# Side-chain swaps in a minibinder against ribonuclease 3

The target was the RNase III domain of ribonuclease 3 from *Mesoplasma florum*.

Target sequence: MHEFFENFGIKINDSKIFSTALTHNSYANETKTKETYQRLEFLGDAVLQMYVSKFLYLNFTNAPEGKLTKTRSDIVRQETLSEIAKMIDLGKIIRLGQGEIKSKGYEKPSILSDVYEAVTAAIYLDQT

Starting binder sequence: SDEEEDSEKLDELTKNLKEAIKLFKKNKKEFKKSGKSKKAKNVVKMMIRITFGVVSDAFESFFN

A model of the two together, with the target as the first chain:
Amino acid sequence: MHEFFENFGIKINDSKIFSTALTHNSYANETKTKETYQRLEFLGDAVLQMYVSKFLYLNFTNAPEGKLTKTRSDIVRQETLSEIAKMIDLGKIIRLGQGEIKSKGYEKPSILSDVYEAVTAAIYLDQT
Amino acid sequence: SDEEEDSEKLDELTKNLKEAIKLFKKNKKEFKKSGKSKKAKNVVKMMIRITFGVVSDAFESFFN
């Protein structure tokens, strides 16, 4: 966990929030923990939308709003986020239950995308 | 026009992102090592910087 984020220049201040962001329901059910990534994913969806919107707004000042919206939707979709997550090996640090590991949950687009958003929220809360 | 130019740059961004994903799916090891994927790697680095905020030297070696 710490090693993974240090590769991106991120020094974790609150390791609990990152552990929560990396915890799938299957792991929580097996270990009887309550903290899972869903609430962070909820926040992370908004944070990710805002970051991409800000980037597009500031760097493509003459683009019409409809084009900015279309481009943002292409970037912040499950298919895109899950493939970026695979490129950075995010699946290797997700906490999954044994059944989910057997079904290769660490490669599932829905899990990878959800965790990507949850991690975005964790970084936002920890680094601001 | 400036509007048309920026719209073309946005189309190119989307195209390069899709190509990066395609190359990675085809050959993960080749994507990480190939010089031909440099534009694709740069787009992925940019997306991670936008979402995670910072790219360190350690991250640069991850793609090399």
């Amino acid at each position: 966990m710490h090693e993974f984020f240090e590769n991106f220049g991120i020094k974790i201040n609150d390791s609990k929030i990152f552990s929560t962001a990396l915890t799938h329901n299957s792991y929580a059910n097996e270990t009887k923990t309550k903290e899972t990534y869903q609430r962070l994913e909820f926040l992370g969806d908004a944070v990710l939308q805002m970051y991409v919107s800000k980037f597009l707004y500031l760097n493509f000042t003459n683009a019409p709003e409809g084009k900015l919206t279309k481009t943002r939707s292409d970037i912040v979709r499950q298919e895109t986020l899950s493939e970026i997550a695979k490129m950075i090996d995010l699946g290797k640090i997700i906490r999954l239950g044994q059944g989910e590991i057997k079904s290769k949950g660490y490669e599932k687009p829905s899990i990878l995308s959800d965790v990507y958003e949850a991690v975005t929220a964790a970084i936002y809360l920890d680094q601001t | 026009s400036d509007e048309e130019e920026d719209s073309e740059k946005l189309d190119e961004l989307t195209k390069n992102l899709k190509e990066a994903i395609k190359l990675f799916k085809k050959n993960k090891k080749e994507f990480k090592k190939s010089g031909k994927s440099k534009k694709a790697k740069n787009v992925v680095k940019m997306m991670i910087r936008i979402t995670f905020g910072v790219v360190s030297d350690a991250f640069e070696s991850f793609f090399n």

All structures and binding outcomes described here were computed, and none was measured experimentally.

## Design 1: D2E and S56N

In the starting binder, the initial reference, Asp2 of helix 1 rested against target Asn62, while Ser56 of helix 4 grazed target Asn7, Phe8 and Gly9. Together, D2E and S56N were predicted to be neutral, and the reference stood. Glu2 added a hydrogen bond to Asn62, while Asn56 had no stable partner. The new bond may have offered little over bonding with water.

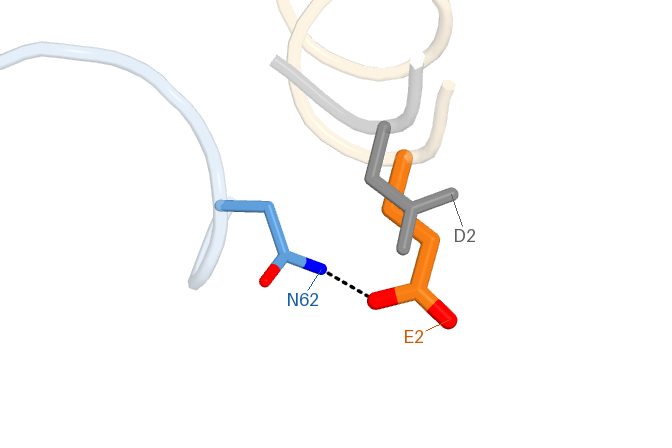
D2E beside target Asn62, with the old side chain gray, the new one orange and the target residue blue. Each close-up shows one of several predicted models, with close polar atoms joined by dashes; the text follows the consensus of the predictions, so the two can differ.

## Design 2: D2E and F52L

D2E, beside target Asn62, was next paired with F52L in helix 3, where Phe52 met target Ile88, Tyr116, Val119 and Ile123. The modelled interface held about level, and neither swap was kept. Glu2 again hydrogen-bonded to Asn62, and Leu52 retained Tyr116 and Ile123, perhaps enough hydrophobic contact to replace the ring.

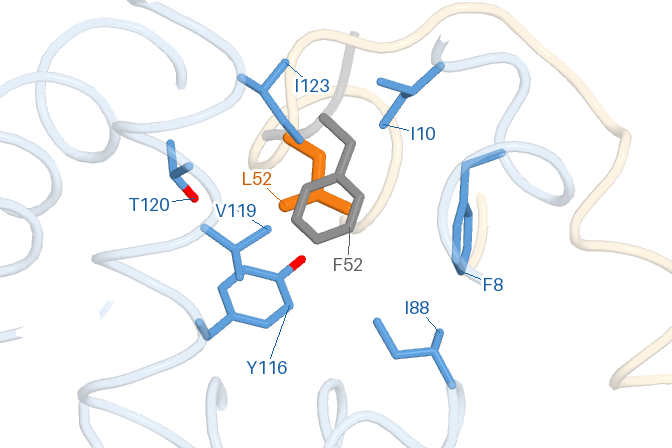
F52L among target residues including Ile88, Tyr116, Val119 and Ile123.

## Design 3: L10Y

L10Y replaced a helix 1 leucine that lay against target Phe60, Lys67 and Thr71. The swap was predicted to be strongly deleterious and was discarded. The binder could no longer be placed reliably, suggesting that the site could not accommodate tyrosine's larger, hydroxyl-bearing ring.

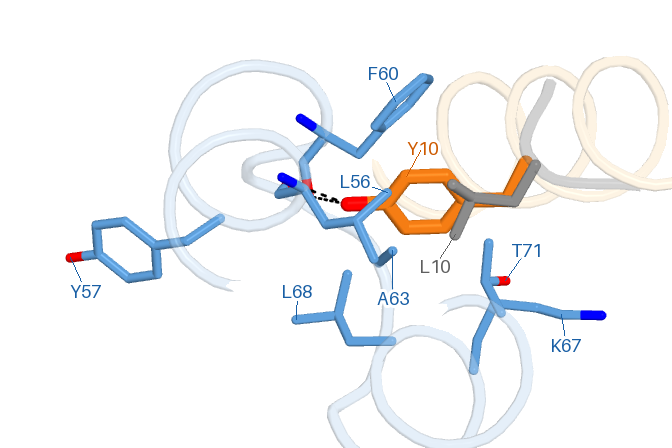
L10Y among target residues including Phe60, Lys67 and Thr71.

## Design 4: D2K and T14V

D2K reversed the charge beside target Asn62, and T14V replaced a helix 1 threonine touching target Asp74. The modelled interface improved, making this design the reference. Lys2 and Val14 kept the same partners. Exchanging a hydroxyl for a methyl may have eased burial, and lysine may have improved the charge balance, but neither swap was tested alone.

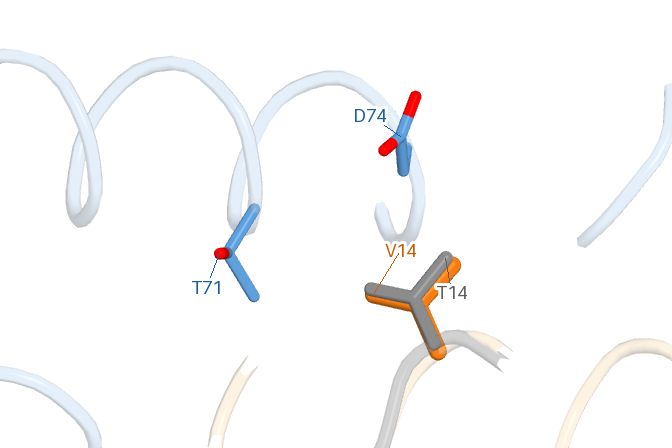
T14V beside target Thr71 and Asp74.

## Design 5: K18N

K18N shortened a helix 1 lysine with no persistent target contact. It was predicted to be neutral and was not retained. Asn18 only brushed target Arg77, consistent with a peripheral role. Elsewhere, binder Leu17 gained target Ile75, while binder Lys25 lost a salt bridge to target Glu83 and binder Ser56 a hydrogen bond to target Gly9.

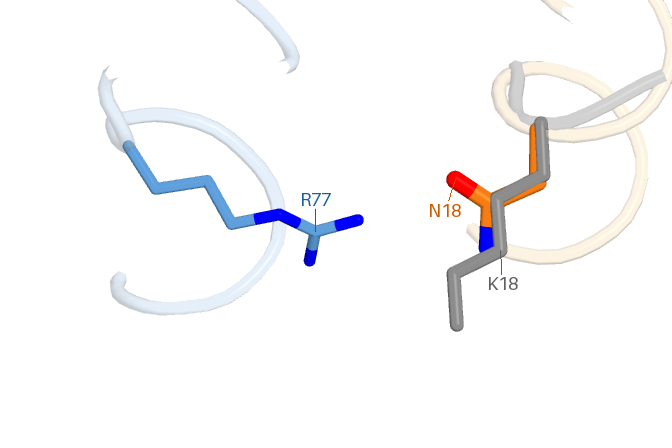
K18N near target Arg77.

## Design 6: F59V

F59V removed a helix 4 ring that touched target Phe8; the backbone of Phe59 also hydrogen-bonded to that of target Asn7. The prediction was neutral, leaving the reference in place. Val59 lost that bond but still reached Phe8, so a smaller hydrophobic group apparently sufficed.

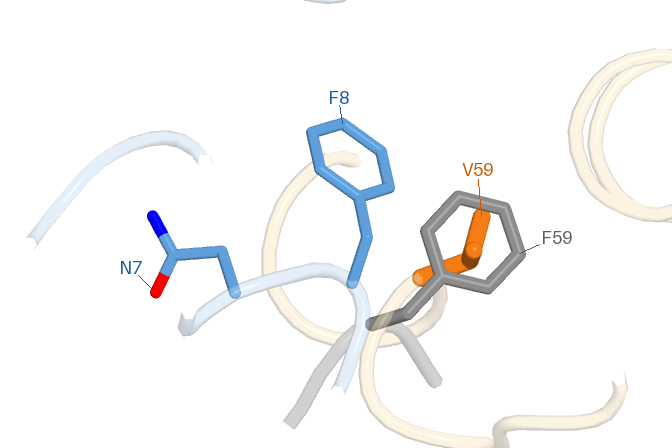
F59V beside target Asn7 and Phe8.

## Design 7: L10Y

L10Y recurred, now in the reference carrying Lys2 and Val14, where Leu10 still met target Phe60, Lys67 and Thr71. The modelled interface deteriorated sharply, and leucine stayed. Again no dependable binding arrangement emerged, pointing to a local misfit that the accepted swaps had not relieved.

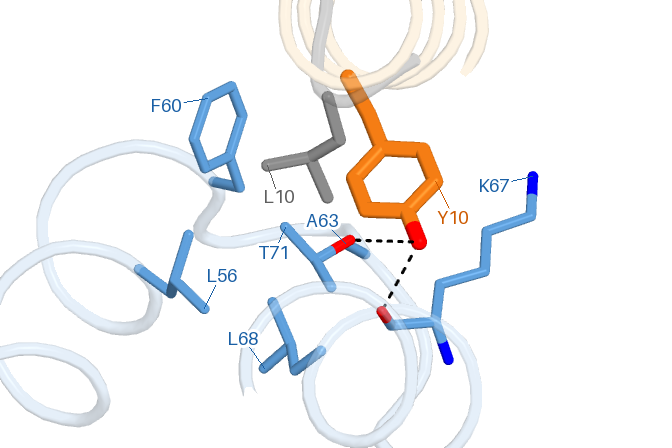
L10Y with target residues including Leu56, Phe60, Lys67 and Thr71.

## Design 8: K28I

Lys28 of binder helix 2 formed a salt bridge with target Asp89. Its swap to isoleucine, K28I, was predicted to be highly deleterious and was dropped. Ile28 found no lasting partner, and the missing charge pair was the likely cause. Helix 1 contacts also shifted: binder Leu17 gained target Ile75, Ile21 lost target Met87, and the Lys25 salt bridge moved from target Glu83 to Glu79.

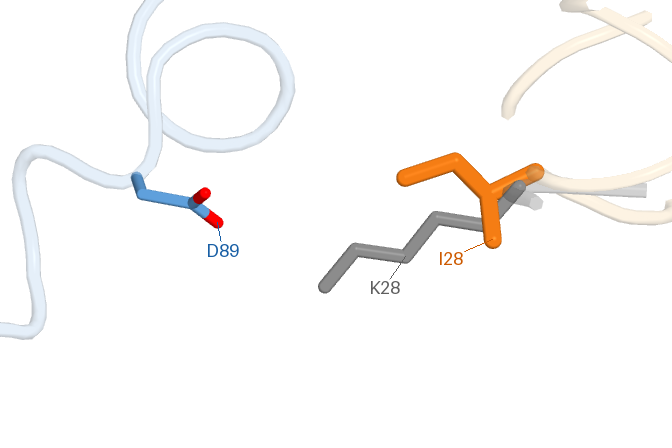
K28I beside target Asp89.

## Design 9: F52V and F59W

F52V shrank a ring that now contacted target Phe8, Ile10, Ile88, Tyr116, Val119 and Ile123, while F59W enlarged the one beside target Asn7 and Phe8. The modelled interface deteriorated, so both were rejected. Val52 kept only Ile10 and Ile123, Trp59 lay instead against target Phe55 and Phe60, and binder Lys25, Ser56 and Ala58 lost interactions. Valine may have underfilled its site, or tryptophan may have displaced helix 4; the effects could not be separated.

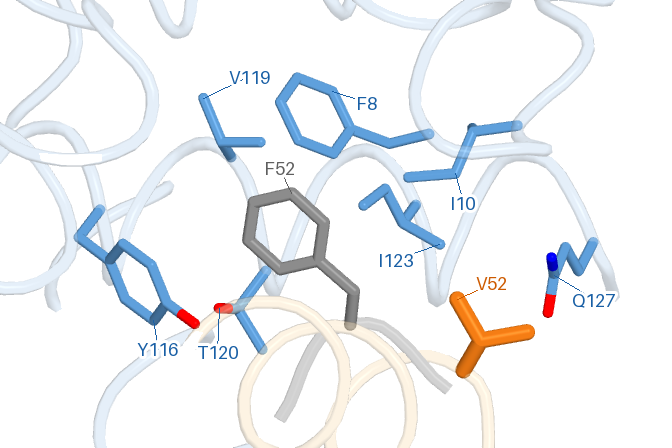
F52V among target residues including Phe8, Ile10, Tyr116 and Ile123.

## Design 10: E3R and V54P

E3R reversed a helix 1 charge against target Pro64, and V54P replaced a loop valine that skimmed target Phe8, Gly9 and Ile10. The pair was predicted to be neutral and was set aside. Arg3 still met Pro64, a contact probably indifferent to charge, and Pro54 lightly touched target Asn7 and Phe8. Binder Met47 gained target Ile84. The helix 1 shifts of design 8 also reappeared, suggesting that they had not caused that deterioration.

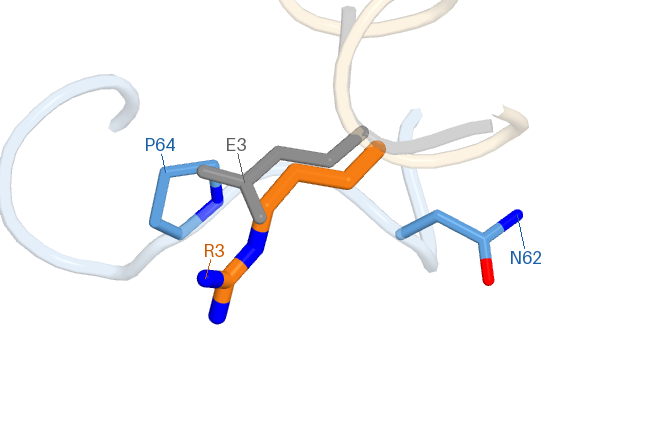
E3R near target Asn62 and Pro64.

## Design 11: I48R and S56A

I48R replaced a helix 3 isoleucine nestled against target Phe8 and Ile84. S56A removed a hydroxyl that, in this reference, bonded to the target backbone at Asn7 and Gly9. The combination was predicted to be severely deleterious and was abandoned. No reliable complex emerged. Burying arginine among hydrophobic residues was a plausible cause, particularly as Ser56 had tolerated replacement earlier, although S56A could have contributed.

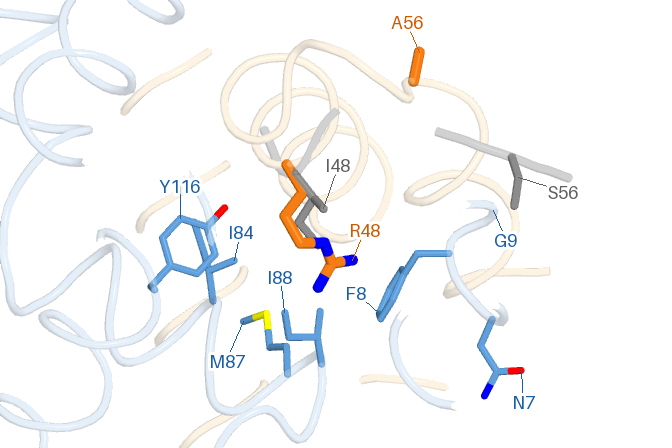
I48R and S56A with target residues including Asn7, Phe8, Gly9 and Ile84.

## Design 12: V55F

V55F enlarged a helix 4 valine that scarcely reached target Phe8. The modelled interface neither improved nor deteriorated appreciably, and valine remained. The new ring met the target's own Phe55, a gain possibly offset as binder Ile50 lost target Tyr51, Phe52 lost target Phe8, and Lys25 lost its bridge to target Glu83.

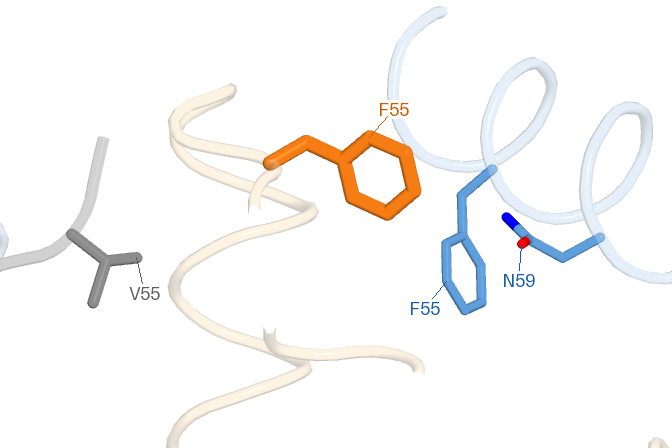
V55F near target Phe55 and Asn59, with the old binder superimposed on the new pose.

## Design 13: E3M and L10R

E3M changed the residue against target Pro64, and L10R the one against target Phe60, Lys67 and Thr71. A large deterioration of the modelled interface followed, and neither swap was kept. The binder's placement became uncertain. Although not tested alone, L10R was the likelier cause: it put positive charge near Lys67 at a position already intolerant of tyrosine, whereas position 3 had accepted arginine.

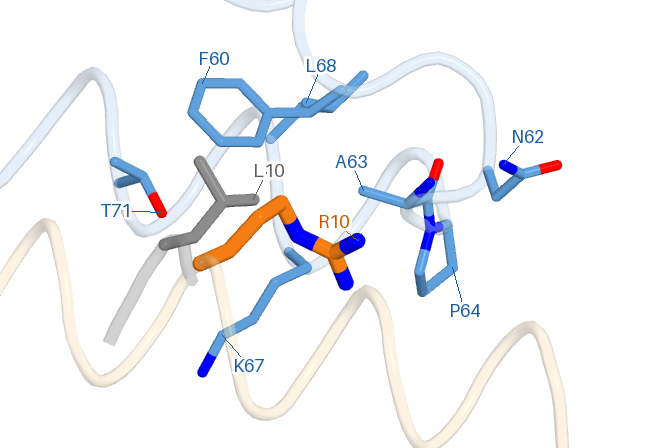
L10R near target Phe60, Lys67 and Thr71, with the variant superimposed on the earlier design's pose.

## Design 14: M46L

M46L replaced a helix 3 methionine lying against target Phe55. The swap was predicted to be beneficial and joined D2K and T14V in the reference. Leu46 kept the same partner, while binder Ile50, Ser56 and Ala58 lost interactions with target Tyr51, Gly9 and Asn7, respectively. The contacts did not explain the gain, though the less flexible leucine may have cost less to immobilize.

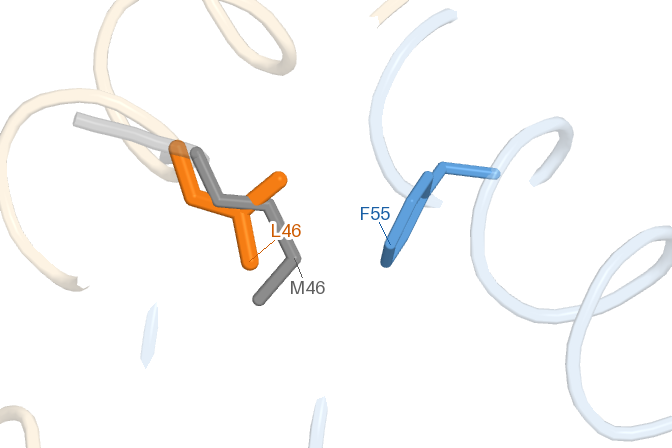
M46L against target Phe55.

## Design 15: F59L

In the new reference, binder Phe59 lay against target Asn59 and Phe60. Swapping it for leucine, F59L, was predicted to be neutral, and the reference was unchanged. Leu59 contacted target Phe8 instead. Such shifting partners suggested that this part of helix 4 was loosely positioned.

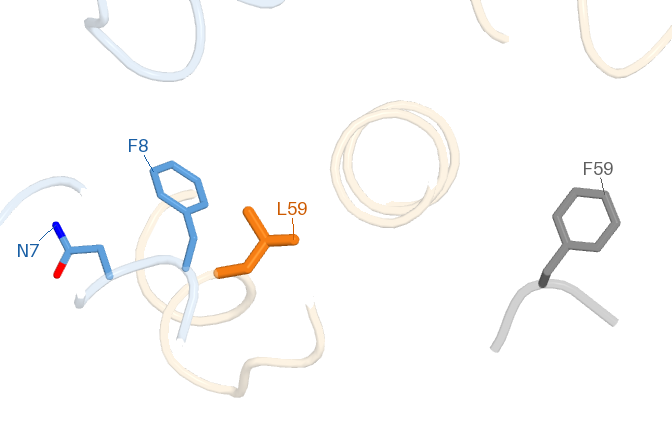
F59L near target Asn7 and Phe8, with the old binder superimposed on the new pose.

## Design 16: M47F

M47F placed a ring in helix 3 where methionine touched target Ile75 and Ile84. The modelled interface improved, and the swap was retained. Phe47 engaged target Thr80, Leu81 and Ile84, probably filling this largely hydrophobic surface more fully. Binder Leu17 gained target Ile75, Val44 gained target Ile84, and Lys25 bridged to target Glu79, while binder Ile21 and Ile48 lost target Met87 and Ile88, respectively.

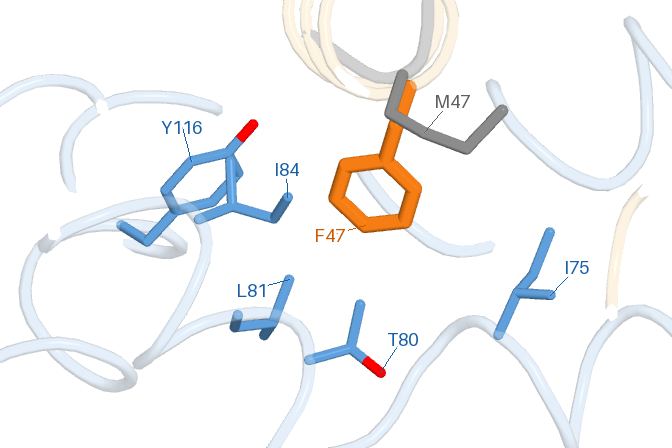
M47F among target Ile75, Thr80, Leu81, Ile84 and Tyr116.

## D2K, T14V, M46L and M47F together

Design 16 was the best overall, with a modelled interface greatly improved over the start.

Final binder sequence: SKEEEDSEKLDELVKNLKEAIKLFKKNKKEFKKSGKSKKAKNVVKLFIRITFGVVSDAFESFFN

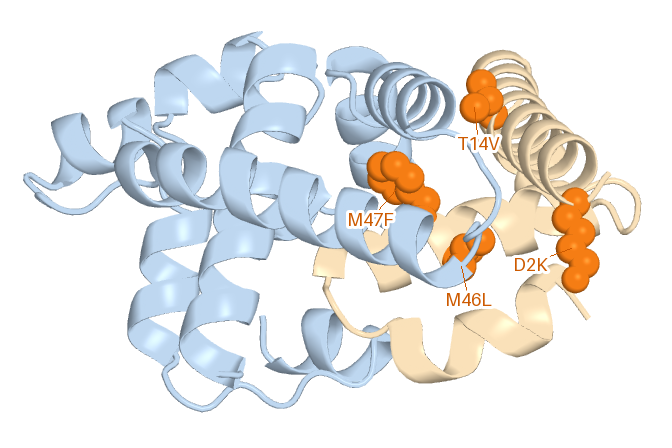
The final complex, with the target pale blue, the binder pale orange and the side chains changed from the start as orange spheres.

The predictions favored a hydrophobic face on binder helix 3: Leu46 against target Phe55, Phe47 against target Thr80, Leu81 and Ile84, and Ile48 against target Phe8 and Ile84. Phenylalanine or leucine served at position 52, beside target Tyr116 and Ile123. They also favored keeping Leu10 against target Phe60, Lys67 and Thr71, and positively charged Lys28 opposite target Asp89. Binder Lys2 and Val14 were favored as a pair. Polar contacts from binder Asp6, Asp11 and Thr51 persisted but were never tested.

Binder positions 3, 18, 54, 55, 56 and 59 each accepted at least one swap with little predicted effect. The changes to avoid were tyrosine at position 10, loss of the Lys28 salt bridge and, on the less certain evidence of paired swaps, arginine at position 10 or 48 and Val52 combined with Trp59.